Editing a minibinder against a bacterial DUF1566 protein

The starting design is a 78-residue minibinder of helices and strands, modelled against a bacterial DUF1566 domain-containing protein.

Target sequence: MKSTLTSVRWILSTCAVLLSTSAIADIPPAANECVSNLVETTPSADFTALEGGEVVRHEPTGLEWRRCAEGMSWTGTGCTGSANTWIWQAALRHADAVSGWRLPSISELRTIVERCRTGPAINQQVFPDTPSPSFWSSSPSAERADLAWGVNFHNGSDLWLSKSHPFRVRLVRDGQ

Starting design: DDPDSPKSLIFEILDAAGDLAALRRAVMRLKRAAEAGKVEADAYTDDSGENILSVRDPAGNEKAVVITDSVFDVILAA

Modelled complex:
């Protein structure tokens, strides 16, 4: 029965200096606002809706993305249902089965991380109802055969994911 | 090559996941490296139940991995 508040932080144990950090309060931003002093990396103006809104083109990269995580359905204004999860090989097979689409590389997946937000670290006007847990990339770890790269959309960080554990998928394609 | 790098500390834990005694030793090695100032380590559970282990060195190189509940429980107990 793990609480969502359970955590451990291990740091240098020499408690020599009290750090004054009270200048900026922990004020959660509004749904579409950046944390103070950070600039949007995926502003809504950079995206063009295609195919009735089911697809968006990210103009700076030329990549086109399915708007909903796989397993969810586009409603015209958002995504409904629950995102499916797959182990890595099944995620690759799922992507191969969707004609014209593919699992993004880790570098491509990074391009839709919104660096000025957390929980989830994505532009929710463009990608509504995106789950915060980790999403697969097609990029295996060069260092361990049992790992592949993904993005944890809670904070937008790349991380190693076990290929035997199920995670979420967002599909990408080259632009026209 | 540094045995106390974020990568090496994480991989020792992953290699030990099926052996509780080895896992406890790997976790204590991570804890001691953090107490010595060689890394910072965070372990936490997000809202969906994913357990994240993140390790960062003083140069800011960070590595992270999703870990199992059993590995996370050993970390919490240390």
């Amino acid at each position: 029965m793990k609480s969502t508040l359970t955590s451990v932080r291990w740091i240098l144990s020499t408690c020599a200096v009290l750090l004054s950090t009270s200048a900026i309060a922990d004020i959660p931003p509004a749904a579409n606002e950046c944390v103070s002093n950070l600039v949007e990396t995926t502003p809504s103006a950079d995206f063009t809706a295609l195919e009735g809104g089911e697809v968006v083109r990210h103009e700076p990269t030329g990549l086109e993305w399915r708007r909903c995580a796989e397993g969810m359905s586009w409603t015209g204004t958002g995504c409904t249902g629950s995102a499916n999860t797959w182990i890595w090989q099944a995620a690759l097979r799922h992507a191969d089965a969707v004609s014209g689409w593919r699992l993004p590389s880790i570098s491509e997946l990074r391009t839709i991380v919104e660096r000025c937000r957390t929980g989830p670290a994505i532009n929710q006007q463009v990608f509504p109802d995106t789950p915060s847990p980790s999403f697969w990339s097609s990029s295996p770890s060069a260092e361990r055969a049992d790992l592949a790269w993904g993005v944890n959309f809670h904070n937008g960080s790349d991380l190693w994911l076990s290929k035997s554990h199920p995670f979420r998928v967002r599909l990408v394609r080259d632009g026209q | 090559d540094d045995p106390d790098s974020p990568k090496s500390l994480i991989f020792e834990i992953l290699d030990a996941a099926g052996d509780l005694a080895a896992l406890r030793r790997a976790v204590m090695r991570l804890k001691r490296a953090a107490e010595a100032g060689k890394v910072e380590a965070d372990a936490y559970t997000d809202d969906s139940g994913e357990n994240i282990l993140s390790v960062r060195d003083p140069a800011g190189n960070e590595k992270a991995v999703v870990i199992t509940d059993s590995v996370f429980d050993v970390i919490l107990a240390a």

The binder's first strand pairs with the target strand around V8 and W10, while its second and third helices also meet W10. Its third strand pairs with the target's W160, and its first helix lies across the target's W160, E143 and R144.

All structures and outcomes here come from computation, with nothing measured in an assay. Each mutant is built on and compared with the template, meaning the best design so far, and edited positions are always the binder's.

1. Should I expect I to F at position 10, with D to I at position 42, to boost binding? No, a large decline is predicted. In the template, I10 rests on the target's W160 and D42 forms a salt bridge with the target's R9. The mutant cannot be placed reliably. Added bulk at 10 or lost charge at 42 could be responsible.

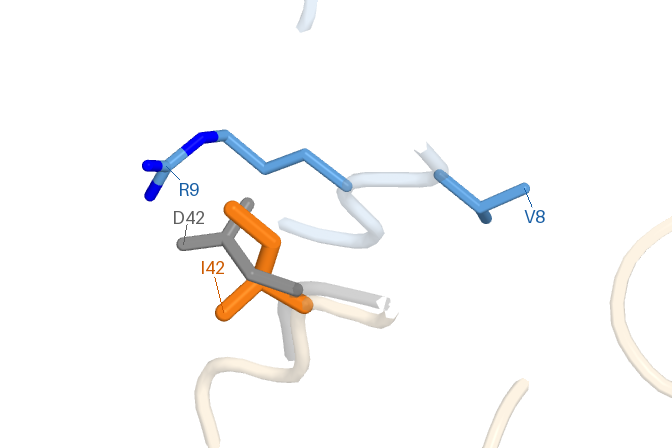
D to I at position 42 near the target's V8 and R9, with the old side chain gray, the new one orange and target residues blue. Throughout, dashed lines are the polar contacts of just the one model drawn; the description keeps to bonds found in a majority of the models.

2. Does F to Y at position 11, with D to E at position 42, make the binder stick better? No, predicted binding gets worse. Y11 keeps the target's R144 and W160 and trades packing against its E143 for a hydrogen bond. The longer E42 still touches the target's R9 but loses the salt bridge, and the binder's L14 leaves R144. The new hydrogen bond apparently cannot offset these losses.

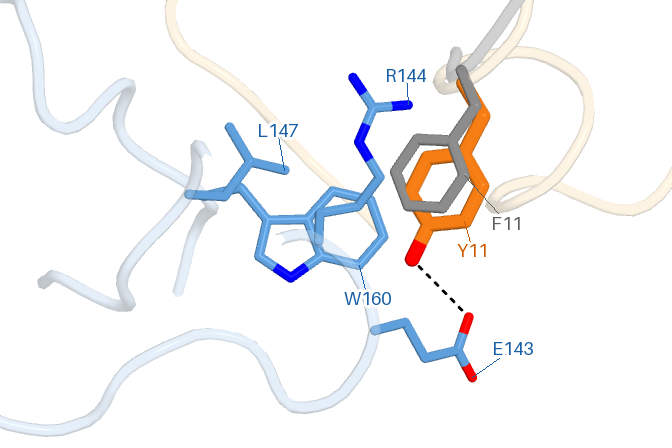
F to Y at position 11, with the target's E143, R144, L147 and W160.

3. Does the mutant with R to Q at position 56 and V to I at position 66 show enhanced affinity? No, predicted affinity is greatly diminished, and no trustworthy complex emerges. R56 sits near the like-charged R9 of the target, so removing its charge might seem helpful. V66 fits against the target's L161 and F167, where isoleucine could crowd. Neither edit can be singled out.

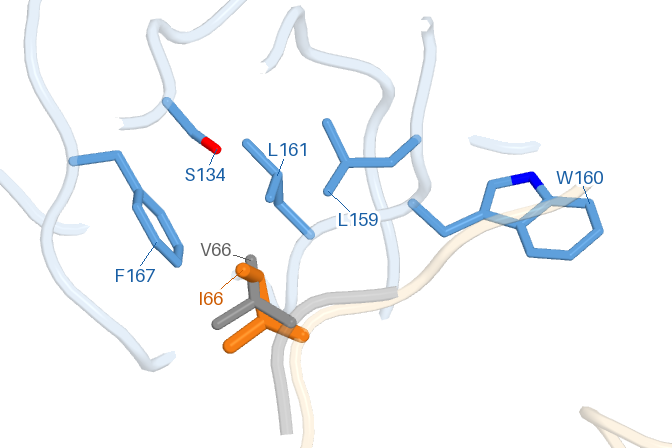
V to I at position 66, with the target's L159, W160, L161 and F167.

4. In the model, does K to R at position 7, with A to P at position 64, tighten or loosen the complex? It loosens it greatly. R7 keeps the salt bridge to the target's E143 but stops packing against that residue and W160. P64 retains a backbone bond to W160 and gains the target's L159, while the binder's E50 gains a hydrogen bond to the target's N152. These contacts hardly explain so large a fall, though proline often strains a strand.

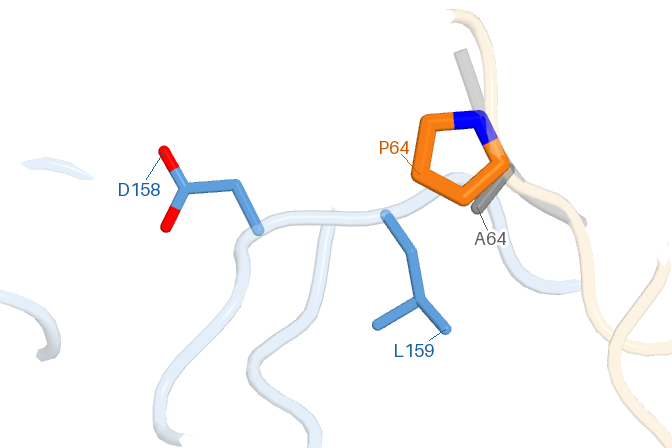
A to P at position 64, with the target's D158 and L159.

5. Is F to D at position 11 a neutral change? No, it is predicted to be highly detrimental, leaving the binder's placement uncertain. The F11 ring in the first helix lies against the target's E143, R144 and W160. Aspartate probably fails to cover that surface, and it brings a negative charge toward E143.

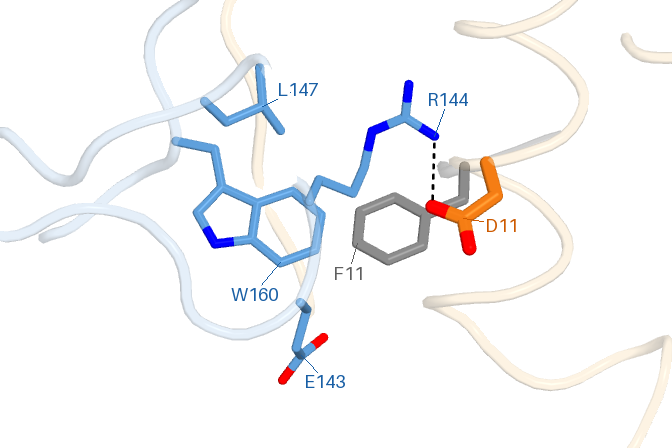
F to D at position 11, with the target's E143, R144, L147 and W160.

6. Should I expect I to T at position 10 to boost binding? No, expect a steep decline, with no dependable model of the complex. I10 offers a hydrocarbon surface to the target's W160. The smaller, more polar threonine is likely a poorer partner for that ring.

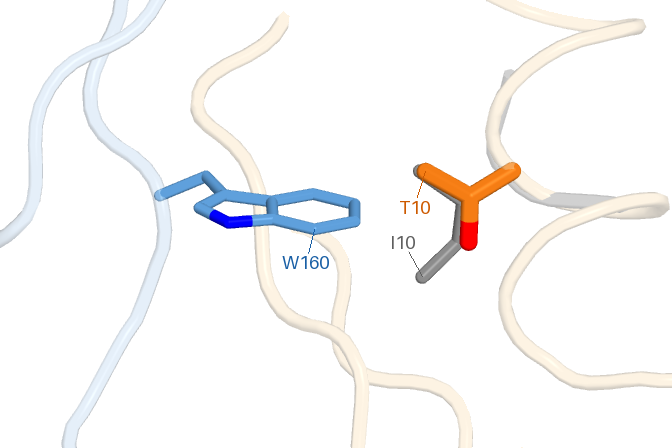
I to T at position 10, with the target's W160.

7. Does V to T at position 65 help the binder hold the target? No, predicted binding is far worse, and the model finds no convincing arrangement. V65, on the third strand, also leans on the target's W160. Threonine has nearly the same shape but replaces a methyl with a hydroxyl, which suggests that this spot needs to stay nonpolar.

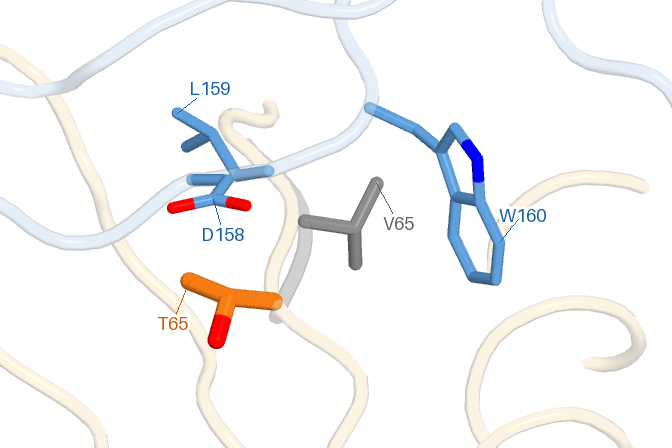
V to T at position 65, with the target's D158, L159 and W160.

8. Is affinity enhanced by D to R at position 42 together with V to M at position 66? No, it is predicted to be diminished. R42 replaces the salt bridge to the target's R9 with a meeting of like charges. M66 keeps valine's contacts and also reaches the target's H165. The binder's A41 and E50 stop packing against the target's W10 and S134, respectively. Repulsion is a plausible cause, but methionine may contribute.

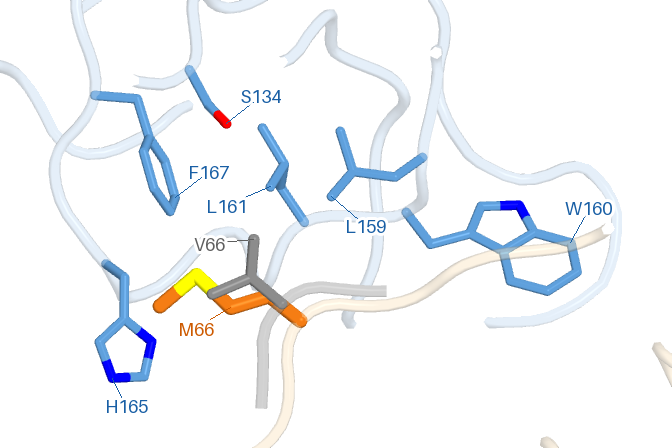
V to M at position 66, with the target's W160, L161, H165 and F167.

9. Does E to R at position 40 tighten or loosen the modelled complex? Neither, it is about unchanged. E40, on the first strand, lies against the target's I11, whereas R40 only grazes the target's W10, and the binder's A41 loses its packing there. Charge at 40 seems to matter little. The template keeps E40.

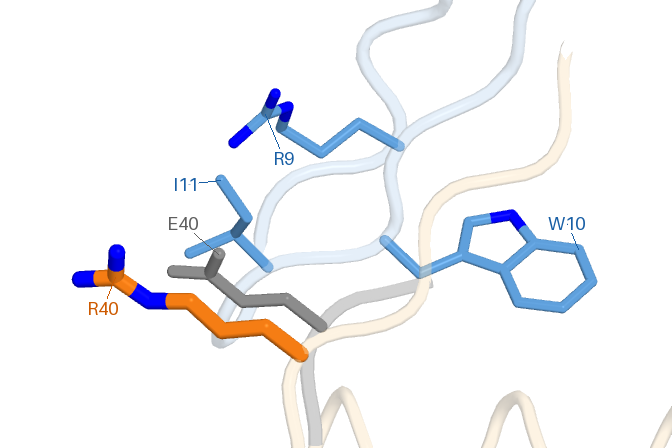
E to R at position 40, with the target's R9, W10 and I11.

10. Is A to V at position 41, with A to S at position 64, neutral for binding? No, the pair is predicted to be beneficial, and both edits enter the template. V41 keeps alanine's backbone bond and packing with the target's W10. S64 keeps its backbone bond to the target's W160 and adds contact with L159. Valine suits strands and may fill the space beside W10 better, but the credit cannot be divided.

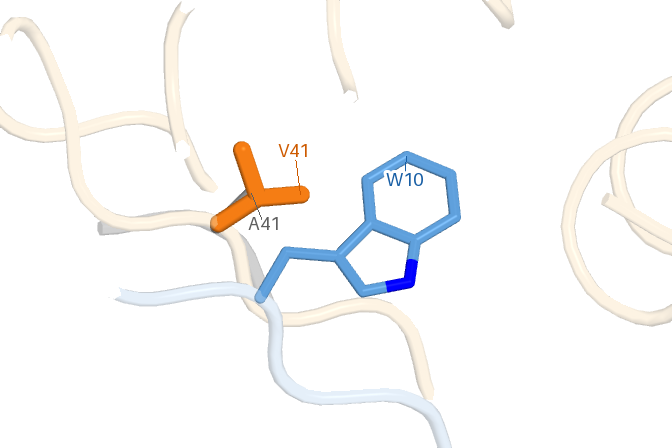
A to V at position 41, with the target's W10.

11. Should I expect V to I at position 41 to boost binding? No, expect a large decline. I41 loses both the backbone bond and the packing that valine makes with the target's W10. The binder shifts, and V27, L30 and K31 of its second helix leave W10 too. The space seems to admit alanine or valine but not one more carbon.

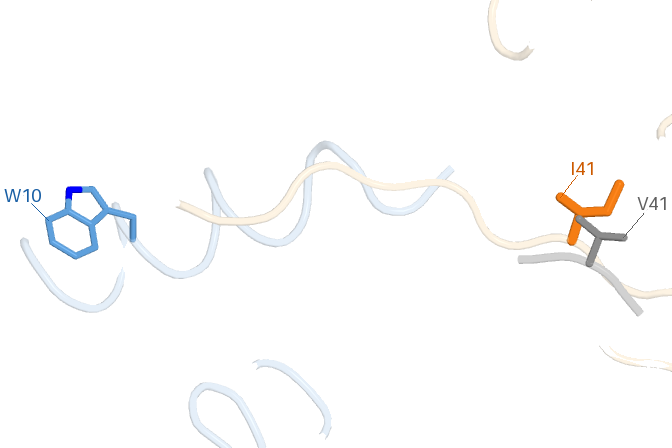
V to I at position 41, with the target's W10.

12. Does F to L at position 11, with K to I at position 31, make the binder stick better? No, predicted binding is much worse, with no reliable placement. The edits remove the flat ring beside the target's E143, R144 and W160, and the long lysine chain against the target's W10. Both replacements are hydrophobic, so shape may matter here, though either edit could be the cause.

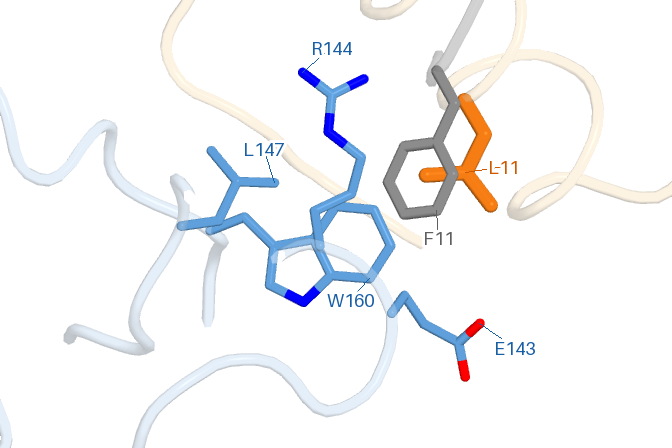
F to L at position 11, with the target's E143, R144, L147 and W160.

13. Does the mutant with E to P at position 35 and G to D at position 37 show enhanced affinity? No, predicted affinity is diminished. E35 brushes the target's I11 and L12, and G37 brushes L12, but neither replacement holds a contact. The binder's V27, L30 and K31 also leave the target's W10. Proline in the second helix, or losing the flexible glycine after it, may displace that helix.

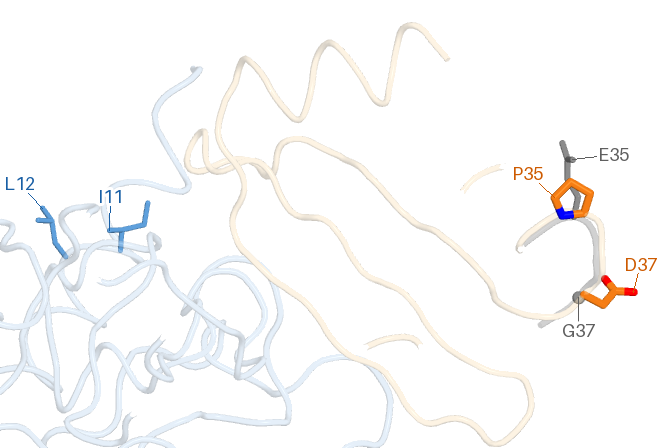
E to P at position 35 and G to D at position 37, with the target's I11 and L12.

14. In the model, does T to S at position 45 tighten or loosen the complex? It tightens it, and S45 joins the template. Threonine and serine make the same backbone hydrogen bond from the first strand to the target's T6. Serine lacks a methyl group, but the contacts do not reveal why that helps.

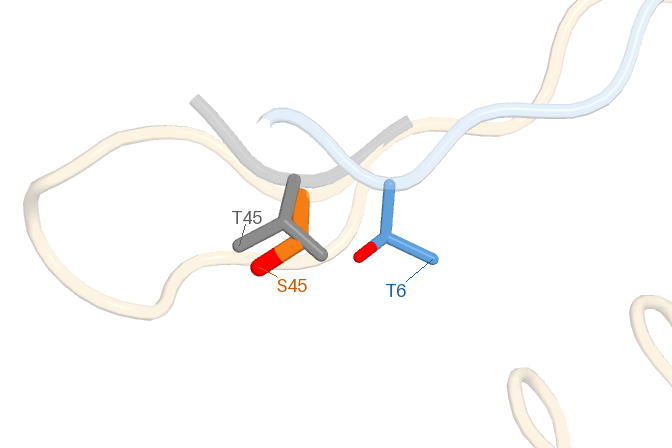
T to S at position 45, with the target's T6.

15. Is M to E at position 28, with S to K at position 64, a neutral change? Yes, predicted binding is about the same. Position 28, in the second helix, has no lasting target contact either way. K64 keeps the backbone bond to the target's W160, lies along its S157 and L159, and hydrogen-bonds to S157. The extra contacts bring the pair no clear gain, so the template stays.

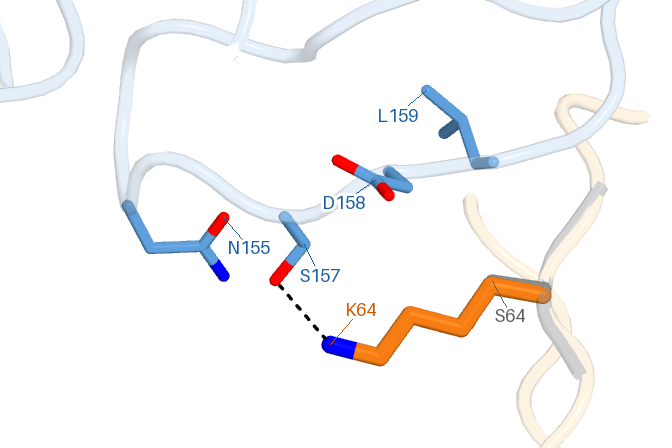
S to K at position 64, with the target's N155, S157, D158 and L159.

16. Should I expect N to R at position 61 to boost binding? No, expect little change. Neither side chain at this third-strand position keeps contact with the target, so the added charge presumably has no partner there. The template keeps N61.

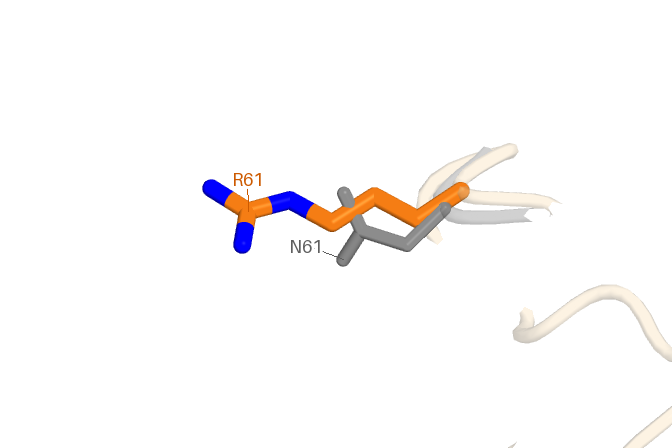
N to R at position 61, with no target residue close enough to draw.

17. Does I to N at position 10 make the binder stick better? No, predicted binding is far worse. Asparagine gives up isoleucine's contact with the target's W160, and the binder's L14 comes away from the target's R144. As with threonine, a polar side chain seems unable to seat the first helix.

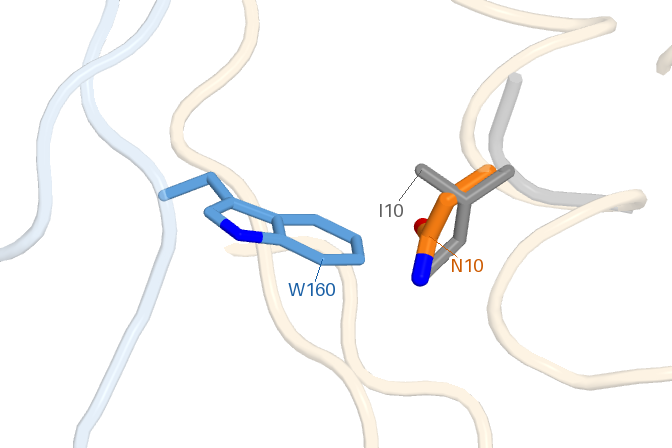
I to N at position 10, with the target's W160.

The best design carries A to V at position 41, T to S at position 45 and A to S at position 64. It is predicted to bind better than the start, with a confidently modelled interface.

Final design: DDPDSPKSLIFEILDAAGDLAALRRAVMRLKRAAEAGKVEVDAYSDDSGENILSVRDPAGNEKSVVITDSVFDVILAA

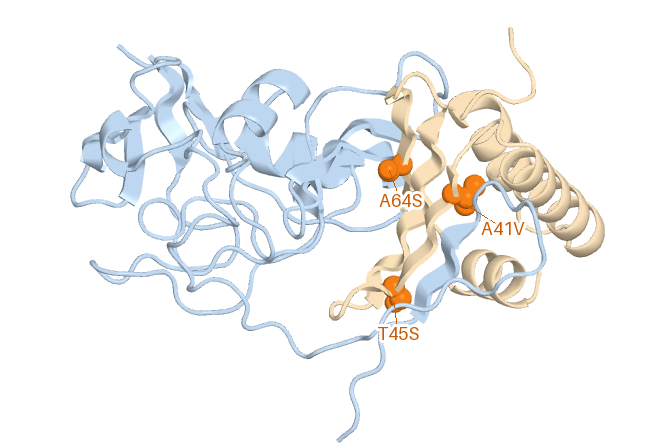
The final complex, with the target pale blue, the binder pale orange and side chains that differ from the start as orange spheres.

What does this target want from a binder? The predictions favor paired strands with close nonpolar packing around the target's W10 and W160. At W160, they favor the binder's I10, F11 and V65, where every polar replacement tried alone sharply lowers predicted binding. At W10, they favor a side chain no larger than valine at binder position 41, with V27, L30 and K31 of the second helix held against the ring.

Edits tried only in pairs give weaker support for keeping the binder's D42 opposite the target's R9, K7 beside the target's E143 and V66 against the target's L161 and F167. Serine is favored at binder position 45, while positions 40 and 61 tolerate arginine, and 64 appears to accept serine or lysine. The predictions argue against polar groups facing W160, extra bulk at 41 and, less certainly, positive charge at 42 or proline at 35 or 64.